# Reading a nanobody interface on a MarR family regulator

The binder covers a patch where two helices of the target flank a pair of strands and the loop between them. Small side chains line much of the patch, while the loop carries charged ones. The target is a MarR family winged helix-turn-helix transcriptional regulator from Alphaproteobacteria, and the binder is a 112-residue nanobody.

Target sequence: MAPAGLSVSQFSILSLLQAYQSLKITSLAEMLSMERTTLVRALKPLQAAGWIVAGRADSGRAFDVTLSPSGDAKVAEAIPLWKSAQDAFEREVGQDRAVRIRDEILELNLGG

Starting nanobody: EVQLVESGGGLVQAGGSLRLSCVASGITFSNYALAWYRQPPGNERDWVATIFDDEINYADSVKGRFTVSRDNAKNTLYLQMNSLEPEDTATYYCWDHRGRIWGQGTLVTVSS

Co-folded model of the target and the binder:
Amino acid sequence: MAPAGLSVSQFSILSLLQAYQSLKITSLAEMLSMERTTLVRALKPLQAAGWIVAGRADSGRAFDVTLSPSGDAKVAEAIPLWKSAQDAFEREVGQDRAVRIRDEILELNLGG
Amino acid sequence: EVQLVESGGGLVQAGGSLRLSCVASGITFSNYALAWYRQPPGNERDWVATIFDDEINYADSVKGRFTVSRDNAKNTLYLQMNSLEPEDTATYYCWDHRGRIWGQGTLVTVSS
């Protein structure tokens, strides 16, 4: 399932950046339960698309990751499509089961 | 405090070239991710290119025709636009990711 042409990881990354404006790579990796190197690789396509920008170069690498204006527009486009896909999933498997599945996924993502 | 001033726009025939400038004040230019956006008449702003450190990313529509560069001593970002097409007609804006500040824009009109 790829609403708006985004993977689950890509949508999750962009959504967190919309909510928090700017995040350090370490914080973003922790929130997504990703290894830092995995996150850096996942960020490259988003950067190539112009949806994210790095905040500082003085450390020799990006410290903050920020949602760009075009990234903000992409998330705004994606949210209703993502919601429609979630609603369709709930209709297929039932609301109670969908909530349990979502809760289990969230519990897995709280690990660090 | 942070100010971005674009210049270099004008009227040009299809196939022609222009170089846009964006002069920045109130920031340490080498530490910032900067971008060019454009707004065609009656449309939303579209991402054109982003520069961060030594990494430059371009929208597919301008790859091979536009080149971004910067002069840190002059606190100036450049956009060299070659092989211009009527679809490139737009107001071009400089964007600073940290300050989230737009310049005033410079109009580029490409005639057929």

Numbering is sequential along each chain, rather than by an antibody scheme. Every structure and verdict on binding here comes from computation, not experiment.

At the start, the binder's framework residues Y37 and W102, with W95 of CDR3, gather around target P69, and framework W47 lies over target A48, A49 and G50. CDR2 and CDR3 also reach the strands. This nanobody is the first running best.

## Design 1: N57Y

N57Y, in CDR2, leaves the prediction about level. The asparagine rests against target A48, and the larger tyrosine reaches Q47 on the same helix too. Binder R98 also gains a salt bridge to target D58. These extra contacts bring no clear benefit, so the starting nanobody remains the running best.

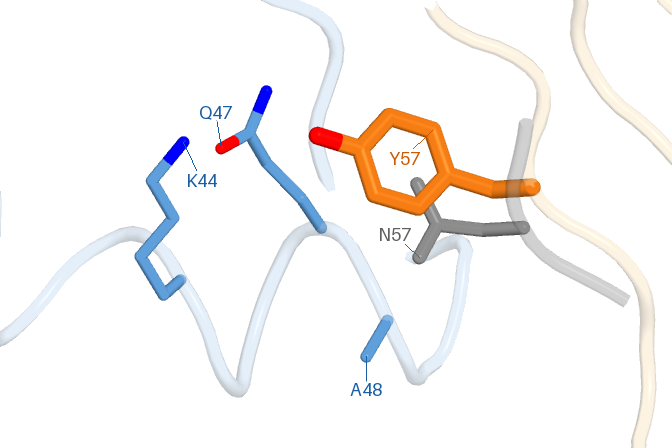
N57Y near target K44, Q47 and A48, with the old side chain gray, the new one orange and target residues blue. Only one of the repeated predictions is pictured each time, with dashes for its possible hydrogen bonds; the description keeps to bonds found in a majority of the models.

## Design 2: N31E and R100Y

N31E in CDR1 and R100Y in CDR3 give a far poorer predicted binder, with no reliable pose. Binder N31 only grazes target R56, while R100 hydrogen-bonds to the backbone of target L67. Tyrosine may be unable to reproduce that bond, but either mutation could be responsible. Both are discarded.

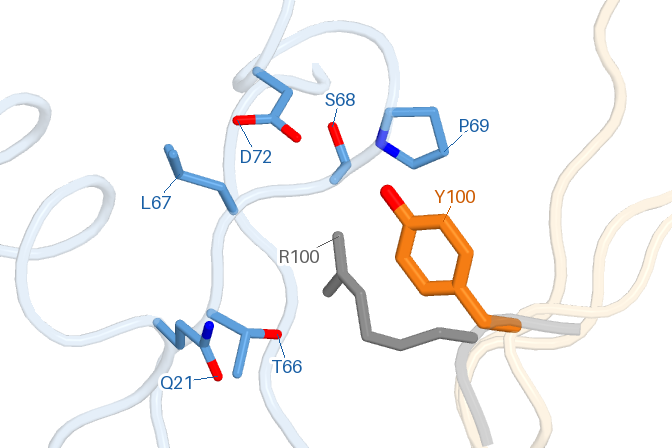
R100Y near target T66, L67, S68 and P69.

## Design 3: F52N

With F52N in CDR2, the modelled interaction gets stronger. The phenylalanine lies against target A54, G55 and A62, whereas the asparagine hydrogen-bonds to the backbone of A54. A strand edge can expose polar backbone groups that a phenyl ring cannot satisfy, which may explain why a small amide suits this spot. This design becomes the running best.

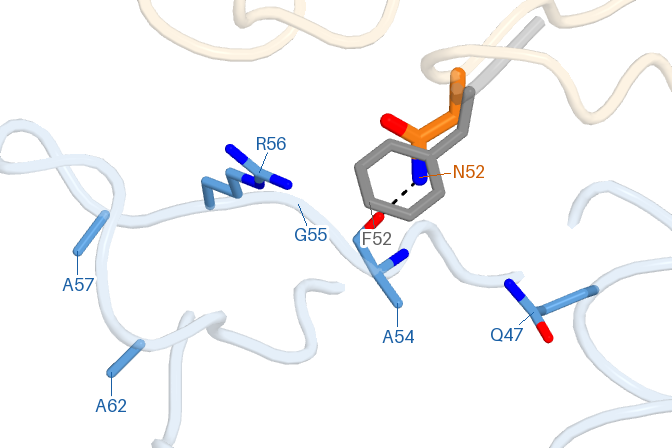
F52N beside target A54, G55, R56 and A62.

## Design 4: Y58S and R98Q

Y58S in CDR2 and R98Q in CDR3 together make little difference to the prediction. Binder position 58 just brushes target A48 with either side chain. Binder R98 packs against target D58 and forms a salt bridge with it, while the glutamine only skims target R56. The salt bridge therefore seems dispensable. Neither mutation is kept.

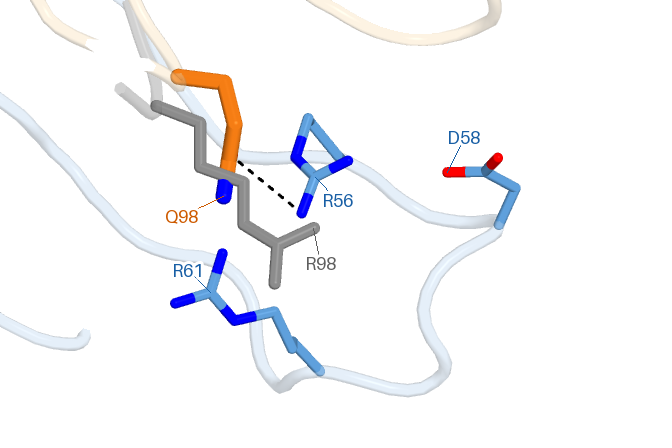
R98Q near target R56, D58 and R61.

## Design 5: A33I and E55D

A33I in CDR1 and E55D in CDR2 come out behind in the prediction. Binder position 33 contacts target V53 before and after. E55 lightly touches target K44 and Q47, and the shorter aspartate reaches only Q47. Binder R100 also loses its hydrogen bond to the target L67 backbone. The bulkier isoleucine might nudge the interface, but the two effects cannot be separated. The running best stands.

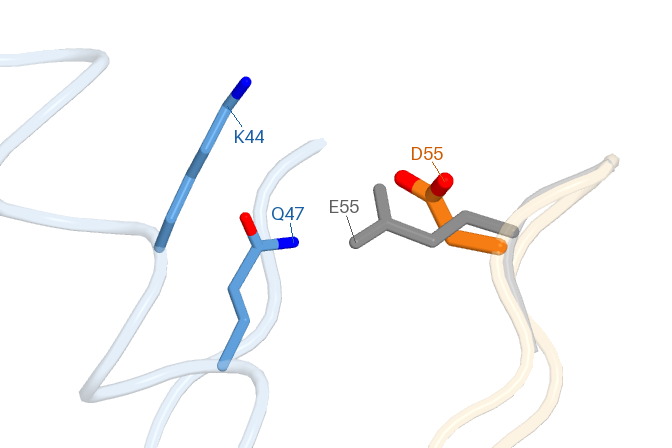
E55D near target K44 and Q47.

## Design 6: N57Y and R98Y

N57Y and R98Y together make a better predicted binder. Binder Y57 again extends the contact from target A48 to Q47. In CDR3, Y98 gives up the arginine's salt bridge with target D58 and lies against the nonpolar V53.

N57Y alone was neutral in design 1, which hints at a role for R98Y. That test lacked F52N, however, so the credit stays with the pair. Both enter the running best.

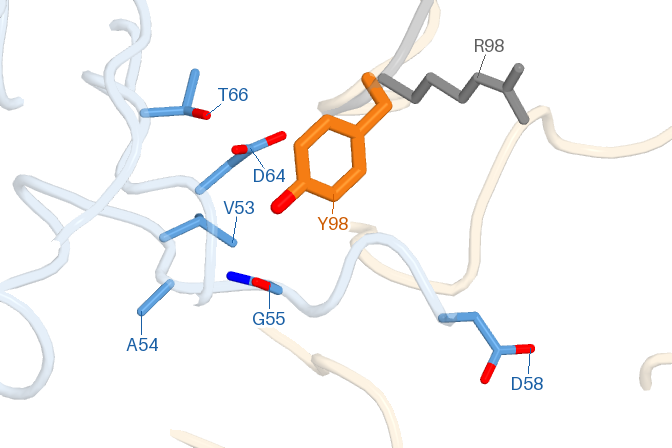
R98Y among target V53, D58, D64 and T66.

## Design 7: R100K

R100K is about as good a predicted binder as the running best. By now binder R100 only brushes target T66 and L67, and the lysine keeps the positive charge and a faint contact with L67. Elsewhere, binder W47 gains packing against target A48, while H97 loses its packing with target T66 and Y98 with target V53. The arginine stays.

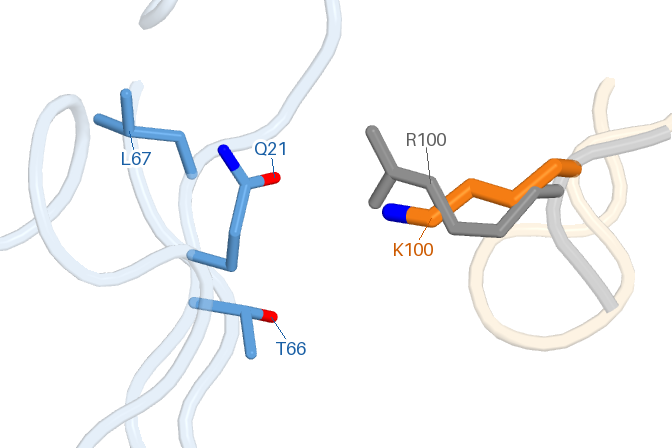
R100K near target Q21, T66 and L67.

## Design 8: Y57S and W95M

Y57S and W95M fall far behind in the prediction, and the model finds no dependable pose. The pair removes two binder rings: Y57 from target Q47 and A48, and W95 from target P69. Proline sits well against a flat aromatic face, which flexible methionine lacks. That is a plausible cause, although the serine may also contribute. Both are dropped.

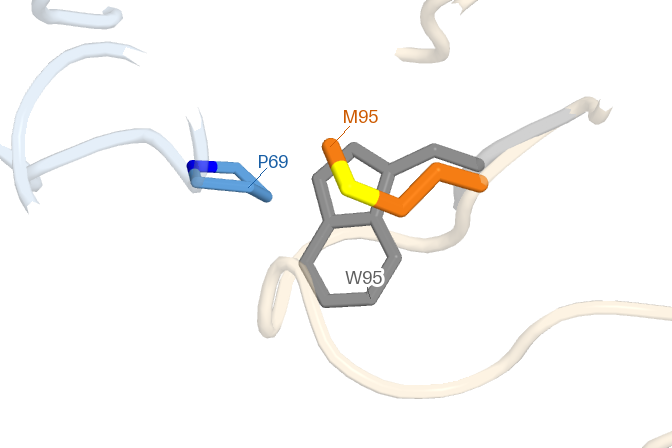
W95M beside target P69, with the variant laid onto the earlier design's pose.

## Design 9: Y98N

With Y98N, the modelled interaction holds roughly steady. The tyrosine's packing against target V53 gives way to a glancing contact with target A57, and binder Y57 gains a hydrogen bond to target Q47. A ring at binder position 98 thus appears optional, unless the new bond is making up for its loss. The running best keeps Y98.

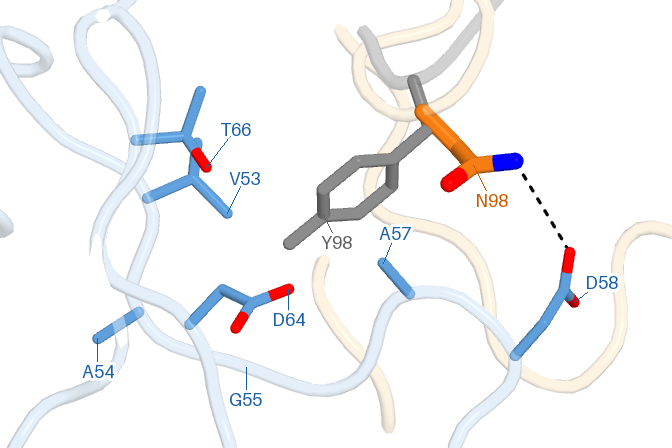
Y98N near target V53, A57, D58 and T66.

## Design 10: H97I and Y98I

After H97I and Y98I in CDR3, the modelled interaction is much weaker and the binder's placement uncertain. Binder H97 fits against target V53, T66 and S68, and Y98 against V53. Isoleucine is branched and nonpolar, perhaps a poor match for the threonine and serine hydroxyls. Design 9 makes the histidine the likelier loss, though isoleucine at 98 could do harm that asparagine does not. Neither is retained.

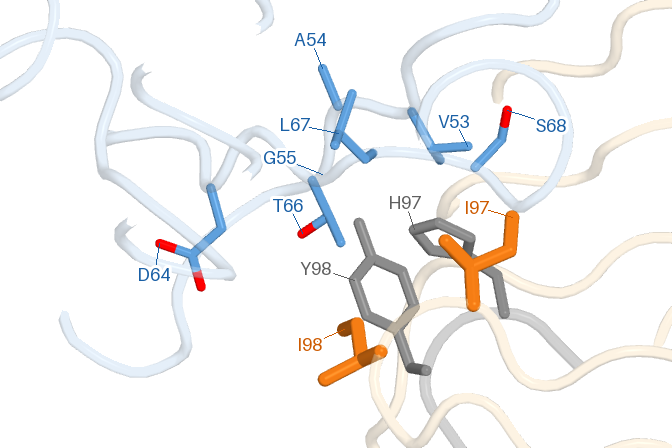
H97I and Y98I near target V53, T66 and S68.

## Design 11: Y32E and D53G

Y32E in CDR1 and D53G in CDR2 come out ahead in the prediction. Neither original residue has a lasting target contact, and both replacements lightly touch target R56. Binder N52 now packs against R56 and W47 against target A48, while Y98 leaves target V53.

Glutamate may complement the arginine's charge, and glycine may give CDR2 room to settle closer, but neither effect is isolated. This design is the new running best.

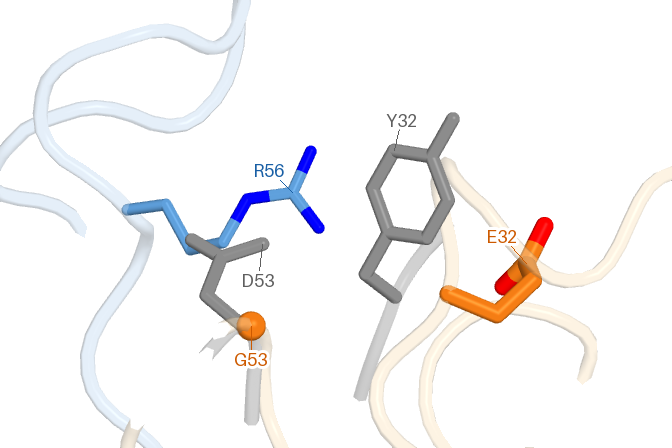
D53G and Y32E near target R56.

## Design 12: F29I and N31D

F29I and N31D, both in CDR1, neither gain nor lose appreciably in the prediction. Binder position 29 stays clear of steady contact either way. N31 makes a backbone hydrogen bond with target R61, whereas the aspartate merely grazes target R56 and R61. An added acid near these arginines brings no evident advantage here, and the running best is unchanged.

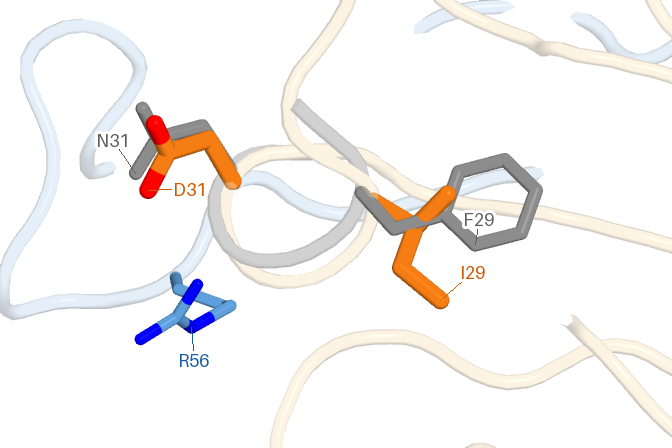
N31D and F29I with target R56.

## Design 13: W95M and R100I

W95M with R100I is a much poorer predicted binder, for which no convincing pose emerges. Binder R100 has only a marginal contact with target L67, while W95 sits against target P69. This echoes design 8 and strengthens the case for the tryptophan. Still, W95M is never tested alone, and design 2 also fared badly after losing the charge at 100. Both mutations are set aside.

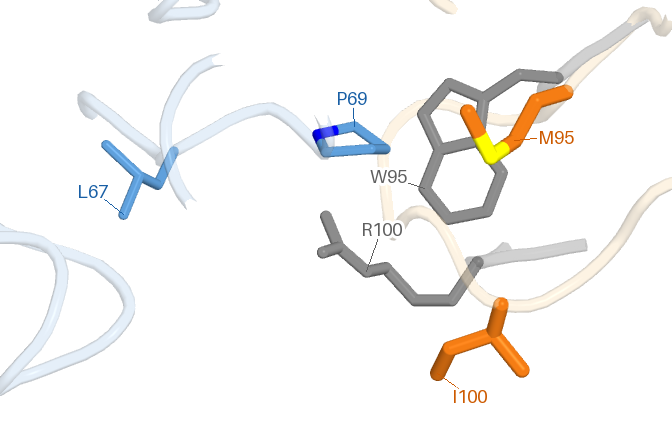
R100I and W95M near target L67 and P69, with the variant laid onto the earlier design's pose.

## Design 14: Y57V and Y58D

Y57V and Y58D leave the modelled interaction essentially unchanged. The valine keeps contact with target A48 but gives up Q47, and binder position 58 still only brushes A48. Binder W47 loses its packing against that alanine. A smaller nonpolar side chain apparently suffices at 57 in this combination, but the running best keeps both tyrosines.

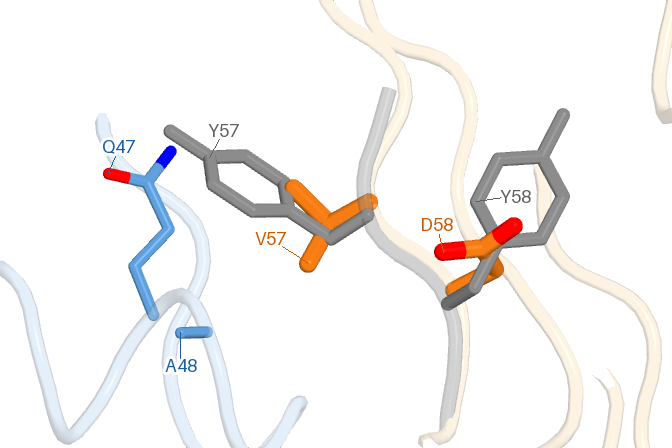
Y57V and Y58D beside target Q47 and A48.

## Design 15: H97L and Y98E

H97L and Y98E land far behind in the prediction, without a trustworthy pose. In the running best, binder H97 lies against target V53 and S68 and hydrogen-bonds to T66, while Y98 rests on target R61. Leucine's side chain cannot make that bond, and the glutamate might be repelled by acidic target residues nearby. As in design 10, the histidine is implicated but not isolated. Neither mutation is carried forward.

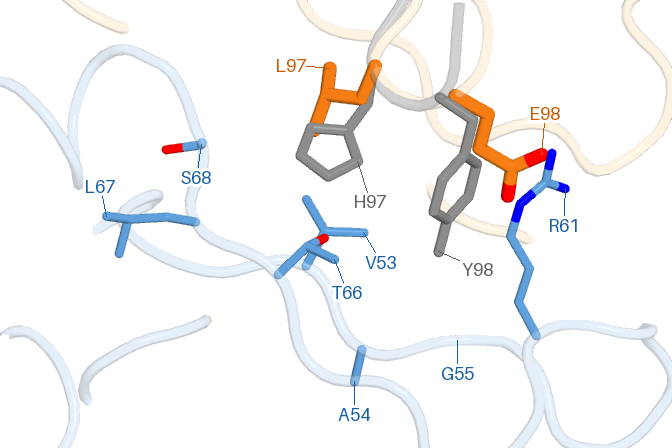
H97L and Y98E near target V53, R61, T66 and S68, with the variant laid onto the earlier design's pose.

## Design 16: E32Q and Y57R

With E32Q and Y57R, the modelled interaction gets much weaker. Binder position 32 loses its charge and its light contact with target R56. Binder R57 packs against target Q47 but leaves A48, which asparagine, tyrosine and valine all contact. Binder Y37 gains a hydrogen bond to target S70.

These modest contact changes do not fully explain so large a drop. Shifting the binder's charge toward positive near target K44 and R56 may contribute. Both mutations are rejected.

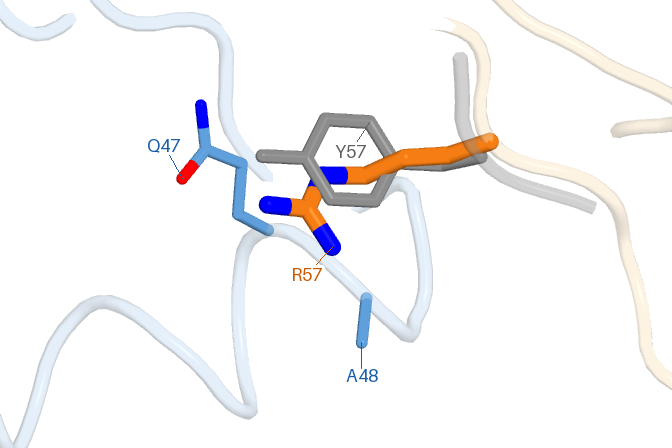
Y57R beside target Q47 and A48.

## What the predictions favor on this surface

The overall best is design 11, which carries Y32E, F52N, D53G, N57Y and R98Y. It is a far better predicted binder than the start, and its interface is modelled with confidence.

Final nanobody: EVQLVESGGGLVQAGGSLRLSCVASGITFSNEALAWYRQPPGNERDWVATINGDEIYYADSVKGRFTVSRDNAKNTLYLQMNSLEPEDTATYYCWDHYGRIWGQGTLVTVSS

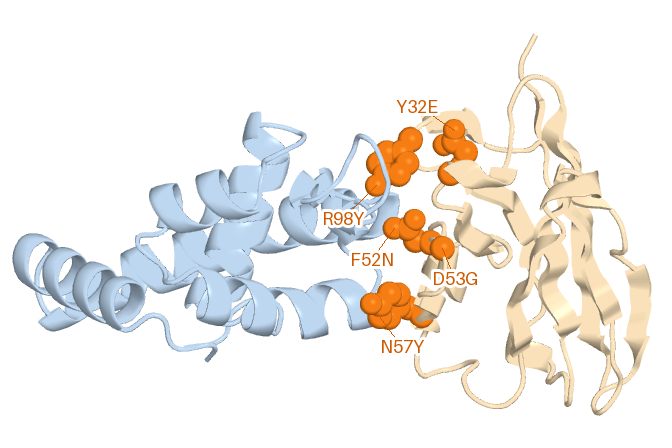
The final complex, with the target pale blue, the binder pale orange and the side chains that differ from the start as orange spheres.

The predictions favor aromatic faces over the target's helices: binder Y37, W95 and W102 around target P69, and W47 over target A48 to G50. Only W95 among these is ever mutated. Binder position 57 accommodates tyrosine or valine against target A48.

Along the strands, they favor polar partners. Binder N52, which bonds to the target A54 backbone, is the only gain traced to a single mutation. Binder H97 combines packing against target V53 with a hydrogen bond to T66.

At the target's loop, binder S30 and N31 make backbone hydrogen bonds with R56 and R61 respectively, and the E32 and G53 pair is favored near R56. Binder R70 also lies close to target R56, a possible repulsion left untested. Binder positions 58 and 98 tolerate some variety.

The changes to avoid, each seen only in paired mutations, are methionine at binder position 95, aliphatic residues at 97, uncharged residues at 100, A33I with E55D, and arginine at 57 combined with loss of the acid at 32.